User: The target is monooxygenase nsrS from Aspergillus novofumigatus: MPAPADIQAATLNKFLAAWREGSAPDTMALWSDDFKQRLLPLSLGESSFRSRDQAALFYPGLVENLRNWELHIKEIVHDSARGTAAVYATSQADTPFSGEKWTNEYAIFLSFSEDGTKVCRLEEMMDSAFYQSFVPKFQRYLMGLGGLKK

The starting nanobody, numbered sequentially like the target, is: QVQLVETGGGLVQPGGSLRLSCTASGFPMLYYIMNWVRQAPGKGLEWLSRIVGTLSWKKYADSVKGRFTISRDNAKNTLYLQMNSLQPDDTAVYFCARESANFFYNELDETSWGQGTQVTVSS

Structure prediction before any mutation:
């Protein structure tokens, strides 16, 4: 039986607040022990979920290098009977390279833990054309910093 | 070329402490999952600890929790394992290992291992 709707809603609101702030620590505090994450569409080549440890590698490393983060939530659908939510949003930020902007568009799907106090699953449908252009540039940027980055 | 070199092993009395170092070259340690693993004489590999990402997310095996501390110096590209309250059953070769998963989820690399450093805890 899913957790009460108000417990789920409190968790969802904390998740959205952390995401809007671009706070990796606050976001990761809401991940359950069995948290798993996947990027969509599947054509991006991600055939399986990231483990919690893999997500903890990726997310903080990304947001640490983005500045002037803005997130605009467009729509929220909360299905408390199933213990799930979907969120439509866009984000923008400054990247550390070439004066290029981070601009992303999301439909995210998340599931609450059995007690409703954590997020146990997150799937992010995103702008794949942007991501495919962005990833090689960001990867090259990080490799250029690897020897001396503080 | 990816290389991991462990140092700091040696002989220590029970109850003693050692600090192991693992210096990495050829990749920025900060953007990989890094592990300490040991192998006691005649035994299989035992995972001990890991450190993940820029927020230094850490995990420990129950056998070493509270006694061992993993840390990293990003400027030196060096991983550490502080080992306290050592007992004879901590005697092993200690390895650092870079996990195969990468920052962007395109899994192209195998686990990379150092050559290991011997730790012996004996009266």
């Amino acid at each position: 039986m899913p957790a009460p709707a108000d417990i789920q809603a409190a968790t969802l609101n904390k998740f959205l607040a952390a995401w809007r702030e671009g706070s990796a620590p606050d976001t990761m505090a809401l991940w359950s022990d069995d948290f798993k994450q996947r990027l969509l569409p599947l054509s991006l080549g991600e055939s399986s979920f990231r483990s919690r440890d893999q997500a903890a590698l990726f997310y903080p490393g990304l947001v640490e290098n983005l500045r002037n983060w803005e997130l605009h939530i467009k729509e929220i659908v909360h299905d408390s009977a199933r213990g799930t939510a979907a969120v439509y949003a866009t984000s923008q930020a400054d990247t550390p390279f070439s004066g290029e902007k981070w601009t992303n568009e999301y439909a995210i799907f998340l599931s609450f833990s059995e007690d409703g106090t954590k997020v146990c699953r997150l799937e992010e449908m995103m702008d794949s054309a942007f991501y495919q252009s962005f990833v090689p540039k960001f990867q090259r940027y990080l490799m250029g910093l690897g020897g001396l980055k503080k | 070329q990816v290389q991991l070199v462990e140092t700091g092993g040696g002989l220590v009395q029970p109850g003693g402490s050692l600090r192991l170092s693992c210096t990495a070259s050829g990749f920025p340690m900060l953007y990989y999952i890094m592990n300490w693993v040991r192998q006691a004489p005649g035994k299989g590999l035992e995972w001990l600890s890991r450190i993940v990402g820029t927020l230094s997310w850490k995990k420990y095996a129950d056998s070493v929790k509270g006694r061992f501390t993993i840390s990293r110096d990003n400027a030196k590209n060096t991983l550490y394992l502080q080992m306290n309250s050592l007992q004879p059953d901590d005697t092993a070769v200690y390895f650092c290992a870079r996990e195969s998963a990468n920052f962007f989820y395109n899994e192209l690399d195998e686990t990379s291992w150092g050559q290991g450093t011997q730790v012996t805890v004996s009266s």

Advisor: The structures and binding changes discussed here are computed predictions, not experimental observations.

User: Label the nanobody variant with Y31F in CDR1 and Y105F in CDR3 as gain, loss or neutral for binding.

Advisor: A predicted loss, so the starting design remains the reference, our best so far. There, binder Tyr31 rests against target Leu142, while binder Tyr105 touches target Arg50 and Gln54 and hydrogen-bonds to the Phe49 backbone. Both replacements remove a hydroxyl, but the variant has no reliable pose, and neither can be blamed alone.

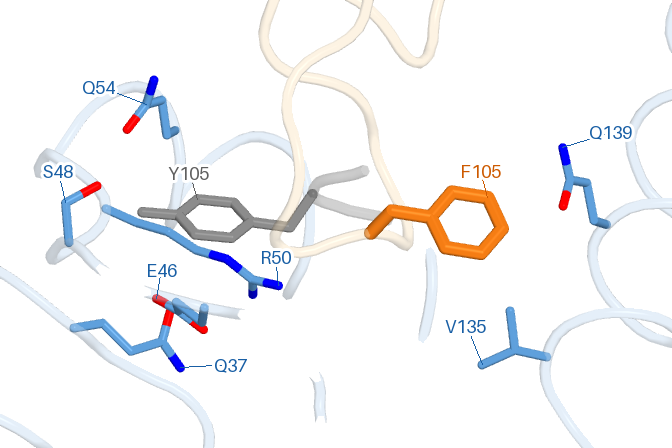
Y105F is shown near target Arg50 and Gln54, with the old side chain gray, the new one orange and target residues blue. In every panel, a dashed line is a polar contact in that particular model; a bond that most other predictions lack is treated as absent in the text.

User: If we make V52M in CDR2 and N102W in CDR3, do we lose predicted affinity?

Advisor: Yes, predicted affinity falls sharply, and the reference stays. Binder Val52 fits against target Asp53, Ala56 and Leu57, and binder Asn102 just grazes that leucine. Larger side chains may crowd this helix, though the variant cannot be placed with confidence.

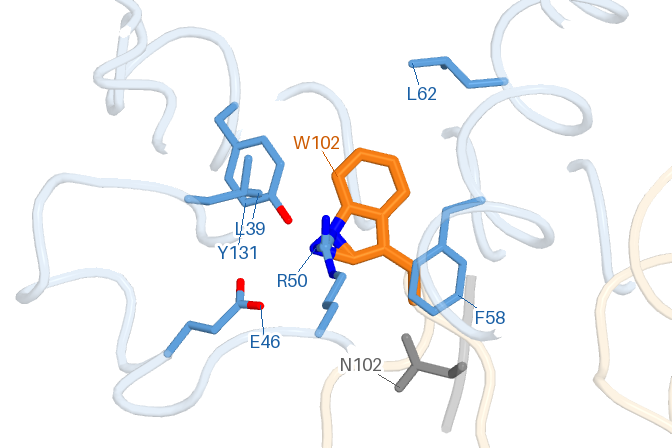
N102W is shown with target Leu39, Arg50 and Phe58, the old binder overlaid on the new pose.

User: Classify W57Y in CDR2 with N106P in CDR3 as affinity-enhancing, affinity-reducing or neutral.

Advisor: Affinity-enhancing in the model, making this the new reference. Binder Trp57 lies against target Met28, Arg52 and Ala56, whereas the smaller tyrosine only brushes target Arg52 and Asp53. Binder Pro106 lightly touches target Arg50 and Gln54, where asparagine has no steady contact.

Nearby, the backbone of binder Phe104 gains a hydrogen bond to target Arg50, and binder Tyr105 trades target Arg50 and Gln54 for Val135. A rearranged CDR3 may help, but the two replacements are not separated.

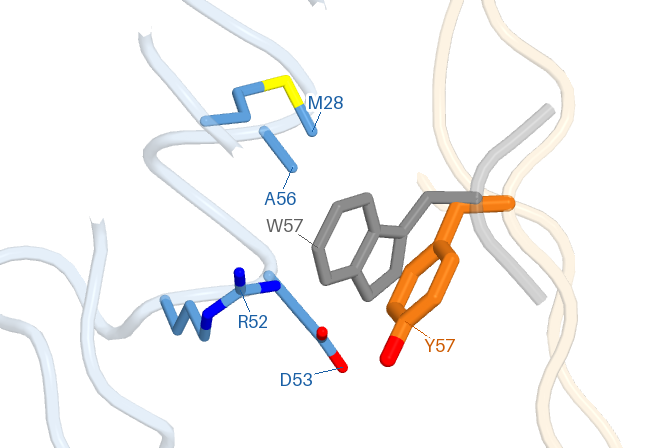
W57Y is shown with target Met28, Arg52, Asp53 and Ala56.

User: Would Y57W with Y105F be predicted to bind less well than the reference?

Advisor: No, comparable binding is predicted, and neither is kept. Binder Trp57 regains target Met28 and Arg52, while binder position 105 moves from target Val135 to Leu142 and Met143. The pose shifts, with binder Phe103 exchanging target Leu57, Gly61 and Leu142 for Leu39, Arg50 and Tyr131. The hydroxyl of binder Tyr105 appears dispensable here.

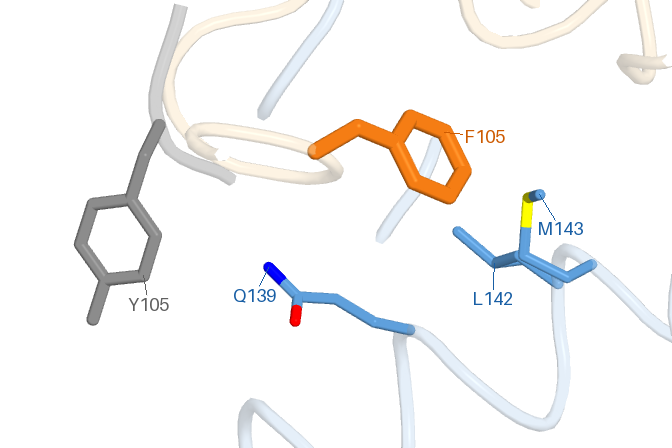
Y105F is shown with target Gln139, Leu142 and Met143, the old binder overlaid on the new pose.

User: Is P28N in CDR1 expected to increase affinity?

Advisor: No; little change is expected, so proline stays. Binder Pro28 touches target Met143, while the polar asparagine meets target Gly146. Binder Tyr105 gains a hydrogen bond to target Gln139, but binder Phe104 loses its bond to target Arg50, so the changes may offset each other.

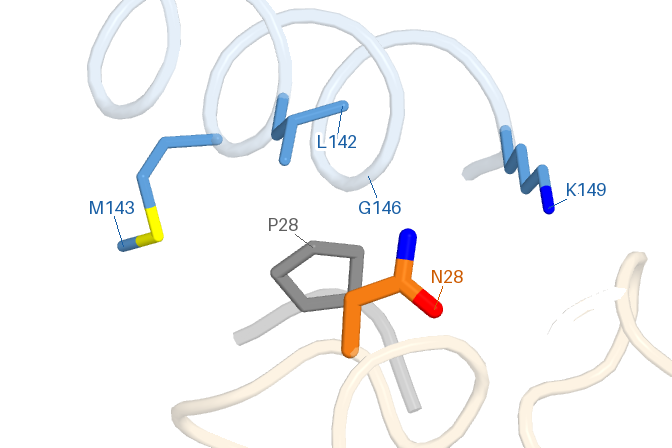
P28N is shown with target Met143 and Gly146.

User: Briefly: L108Q in CDR3 and binding?

Advisor: It slightly improves predicted binding and joins the reference. Neither side chain contacts the target steadily. Elsewhere, binder Pro28 picks up target Leu145 and Gly146, and binder Tyr105 leaves target Val135. Glutamine generally suits solvent better than leucine, but the contacts offer no clear explanation.

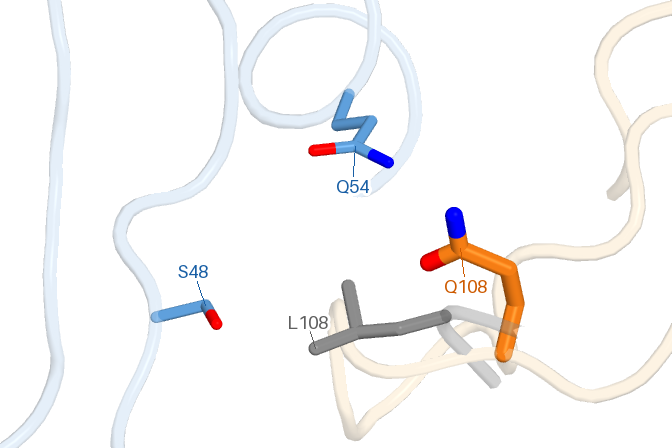
L108Q is shown with target Ser48 and Gln54.

User: Is Y57L with P106Y a gain, a loss or neutral?

Advisor: Neutral by prediction, leaving the reference unchanged. Binder Tyr57 now touches target Met28, and leucine does the same. Binder Pro106 meets only target Gln54, whereas tyrosine also reaches target Ser48, Phe49, Arg50 and Phe58, with hydrogen bonds to Gln37 and Arg50. These added contacts bring the pair no net advantage.

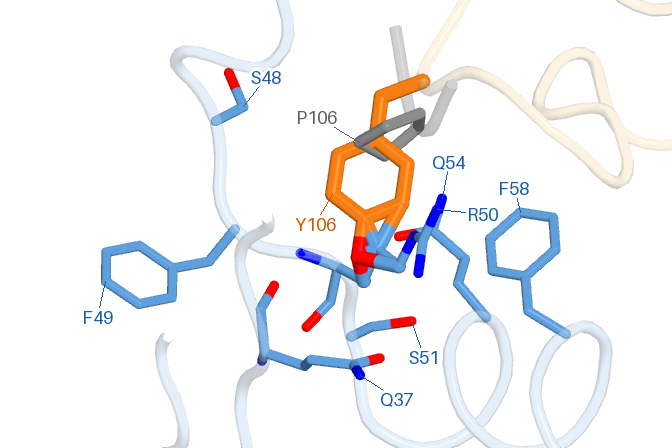
P106Y is shown with target Gln37, Arg50, Gln54 and Phe58.

User: If we make V52F and, in CDR3, F104I, do we lose predicted affinity?

Advisor: Yes, computed affinity drops steeply, and both are discarded. In the reference, binder Phe104 nestles among target Phe58, Tyr131, Val135, Phe138 and Gln139. Isoleucine may fill this aromatic patch poorly, while a ring replacing binder Val52 may crowd the helix at target Ala56. With no dependable pose, either could be responsible.

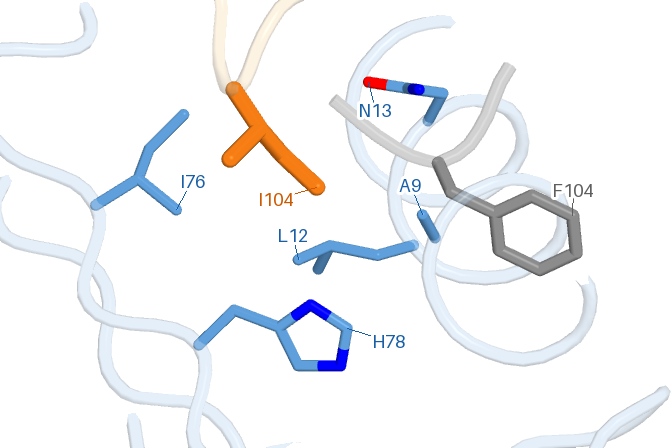
F104I is shown with target Leu12, Ile76 and His78, the old binder overlaid on the new pose.

User: How would you classify T54H in CDR2 with P106T?

Advisor: Slightly affinity-enhancing in the model, so both enter the reference. Binder Thr54 touches only target Glu64, while the broader histidine ring also covers target Pro60 and Gly61. Binder Thr106 gives up proline's contact with target Gln54 and finds no steady partner. Better coverage of the helix is a plausible cause, though histidine is not tested alone.

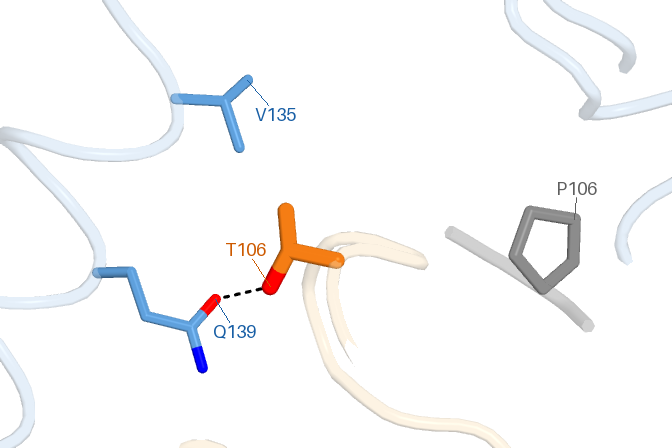
P106T is shown with target Val135 and Gln139, the old binder overlaid on the new pose.

User: Would weaker binding be predicted for F104L with Y105R?

Advisor: No, similar binding is expected, and the reference holds. Binder Leu104 keeps target Phe58, Val135 and Gln139 but loses Phe138, suggesting that leucine can do much of the ring's hydrophobic work here. Binder Arg105, like the tyrosine it replaces, only skims target Glu46, forming no salt bridge despite their opposite charges.

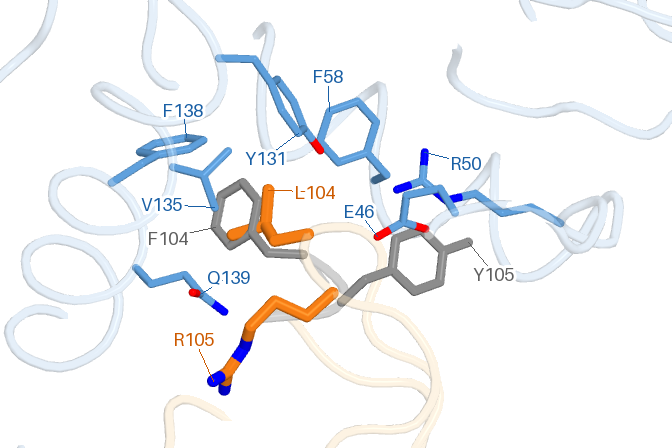
F104L and Y105R are shown with target Glu46, Phe58, Val135 and Phe138.

User: Is G26I in CDR1 with Y105W expected to increase affinity?

Advisor: No; about the same affinity is expected, and neither carries forward. Binder position 26 hardly reaches target Met143 as either residue. Binder Trp105 settles against target Arg50, Gln54, Ala55 and Phe58, much more contact than tyrosine makes. CDR1 contacts with target Leu145 and Gly146 are lost, perhaps cancelling any benefit.

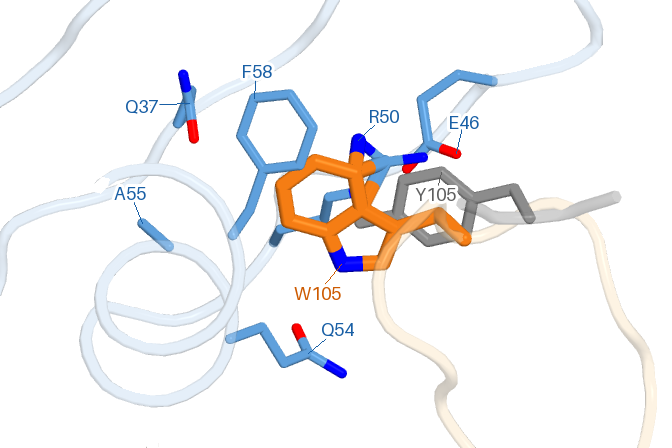
Y105W is shown with target Arg50, Gln54, Ala55 and Phe58.

User: Briefly: Y32W in CDR1 with Y105E, and binding?

Advisor: The pair impairs predicted binding and is dropped. Binder Trp32 leans on target Met143, which tyrosine only grazes. Binder Glu105 forms a salt bridge with target Arg50 but also sits near the negatively charged target Glu46. Repulsion may undercut that bridge, or the bulkier tryptophan may disturb CDR1.

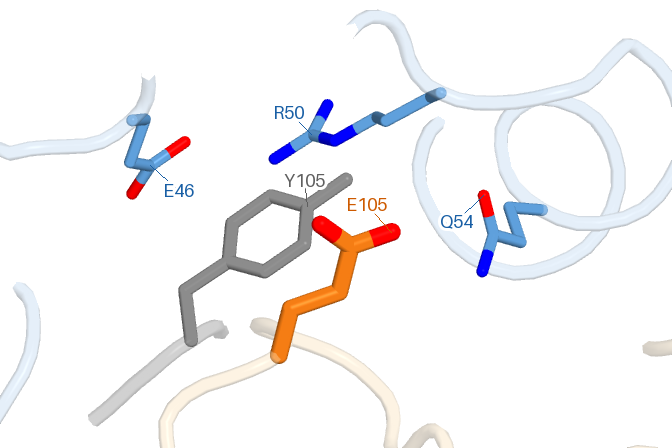
Y105E is shown with target Glu46, Arg50 and Gln54.

User: Label Y32M alone as gain, loss or neutral.

Advisor: A large predicted loss, so tyrosine stays. Binder Tyr32 scarcely touches target Leu57 and Met143, and the variant has no trustworthy pose, so contacts do not explain it. Tyrosine may support the shape of the binding loops in a way that flexible methionine cannot.

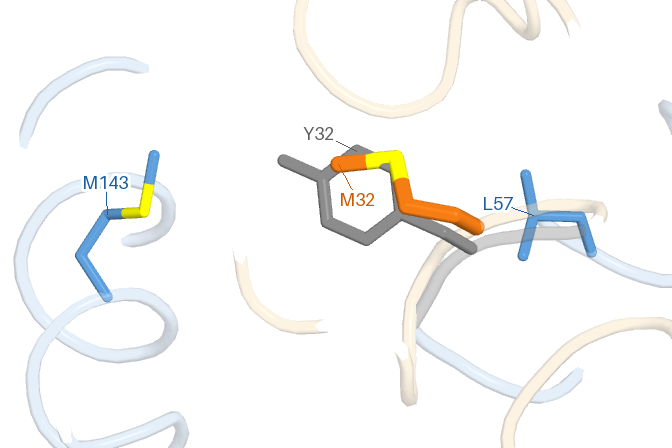
Y32M is shown with target Leu57 and Met143.

User: If we make H54L and T106P, do we lose predicted affinity?

Advisor: Yes, modelled affinity falls a long way, and the reference stands. Binder His54 lies over target Pro60, Gly61 and Glu64, while the variant's placement is uncertain. Since binder Pro106 is present in earlier references, suspicion falls on the leucine, which, unlike threonine or histidine, offers that glutamate no polar partner.

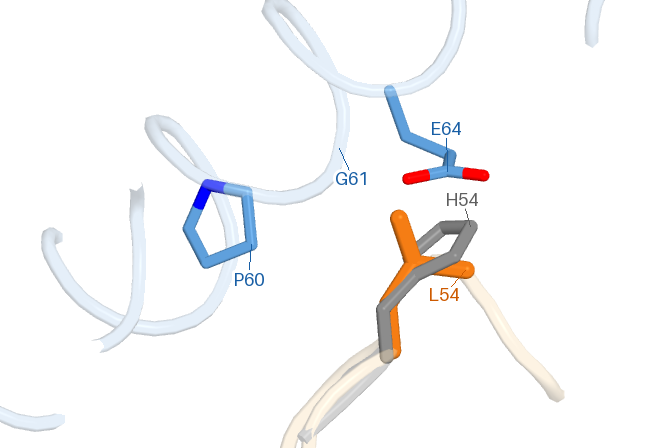
H54L is shown with target Pro60, Gly61 and Glu64.

User: Classify F104L with T106G as enhancing, reducing or neutral.

Advisor: Strongly affinity-reducing by prediction, so neither is retained. Binder Leu104 keeps target Phe58, Val135 and Phe138, loses Gln139, and adds backbone hydrogen bonds to target Arg50 and Tyr131. Binder Gly106 makes only glancing contact, where threonine has no steady partner. This hardly explains the drop. Because leucine is tolerated alongside Y105R, glycine may be loosening CDR3, alone or together with the leucine.

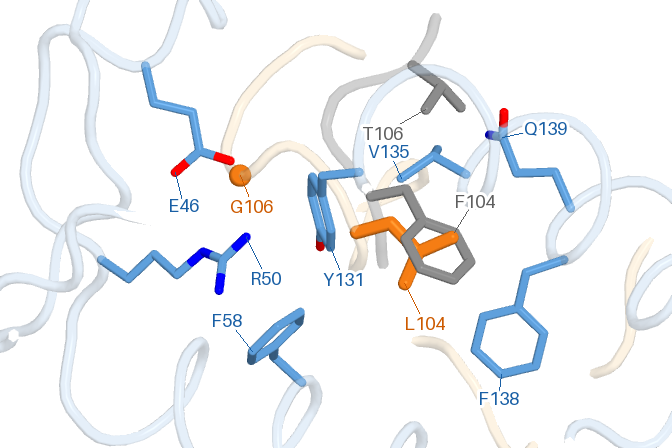
F104L and T106G are shown with target Arg50, Phe58, Tyr131 and Phe138.

User: Would L30F in CDR1 with T106Q be expected to bind less well?

Advisor: Yes, much weaker binding is predicted, and the reference is unchanged. Binder Leu30 only brushes target Leu57, and binder Thr106 has no lasting contact. No convincing pose emerges for the variant, so disturbed loop shape is only a guess at the cause.

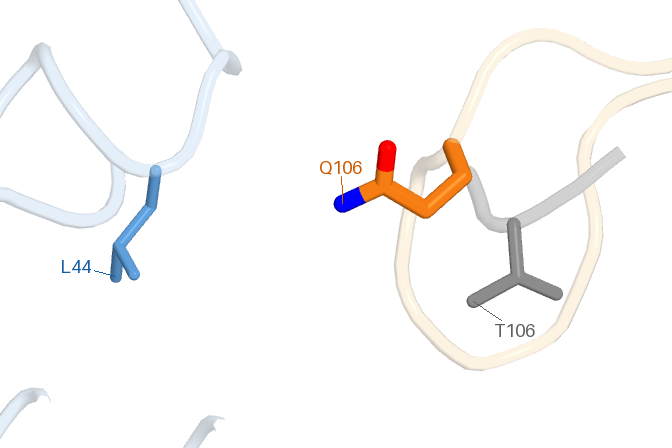
T106Q is shown with target Leu44, the old binder overlaid on the new pose.

User: Which design is best overall, and what does this target want?

Advisor: The best carries T54H, W57Y, N106T and L108Q relative to the start: QVQLVETGGGLVQPGGSLRLSCTASGFPMLYYIMNWVRQAPGKGLEWLSRIVGHLSYKKYADSVKGRFTISRDNAKNTLYLQMNSLQPDDTAVYFCARESANFFYTEQDETSWGQGTQVTVSS

Its predicted binding is far better than the starting design's, with moderate confidence in the interface.

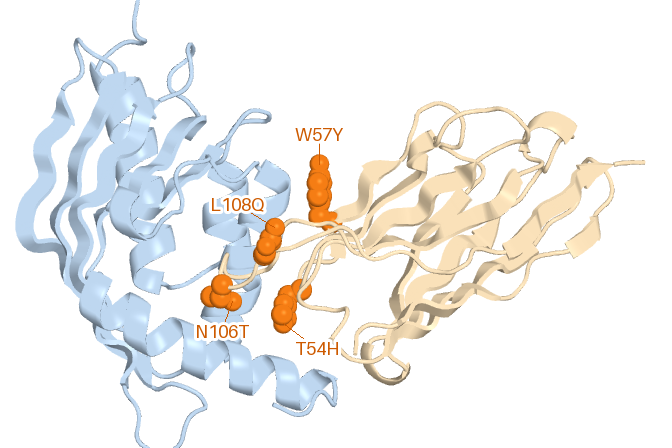
The final complex shows the target in pale blue and the binder in pale orange, with side chains that differ from the start as orange spheres.

The predictions favor a hydrophobic CDR3 tip, with binder Phe103 and Phe104 against the target helices bearing Phe58 and Phe138. Leucine can serve at binder position 104, depending on its neighbors. Binder Arg50 and Lys59 supply positive charges for target Asp53.

Along the helix that starts there, the predictions favor aliphatic binder Ile33, Val52 and Leu55, with polar His54 beside target Glu64. Binder Pro28 and Tyr31 cover the area around target Leu145, and the tyrosine also hydrogen-bonds to target Asn65.

Binder positions 57 and 105 accept several side chains, and extra contacts at 105 or 106 need not improve predicted binding. The clearest thing to avoid is replacing binder Tyr32. Paired replacements also argue, less directly, against bulk at binder positions 52 and 102, leucine at 54, glutamate at 105 and glycine at 106.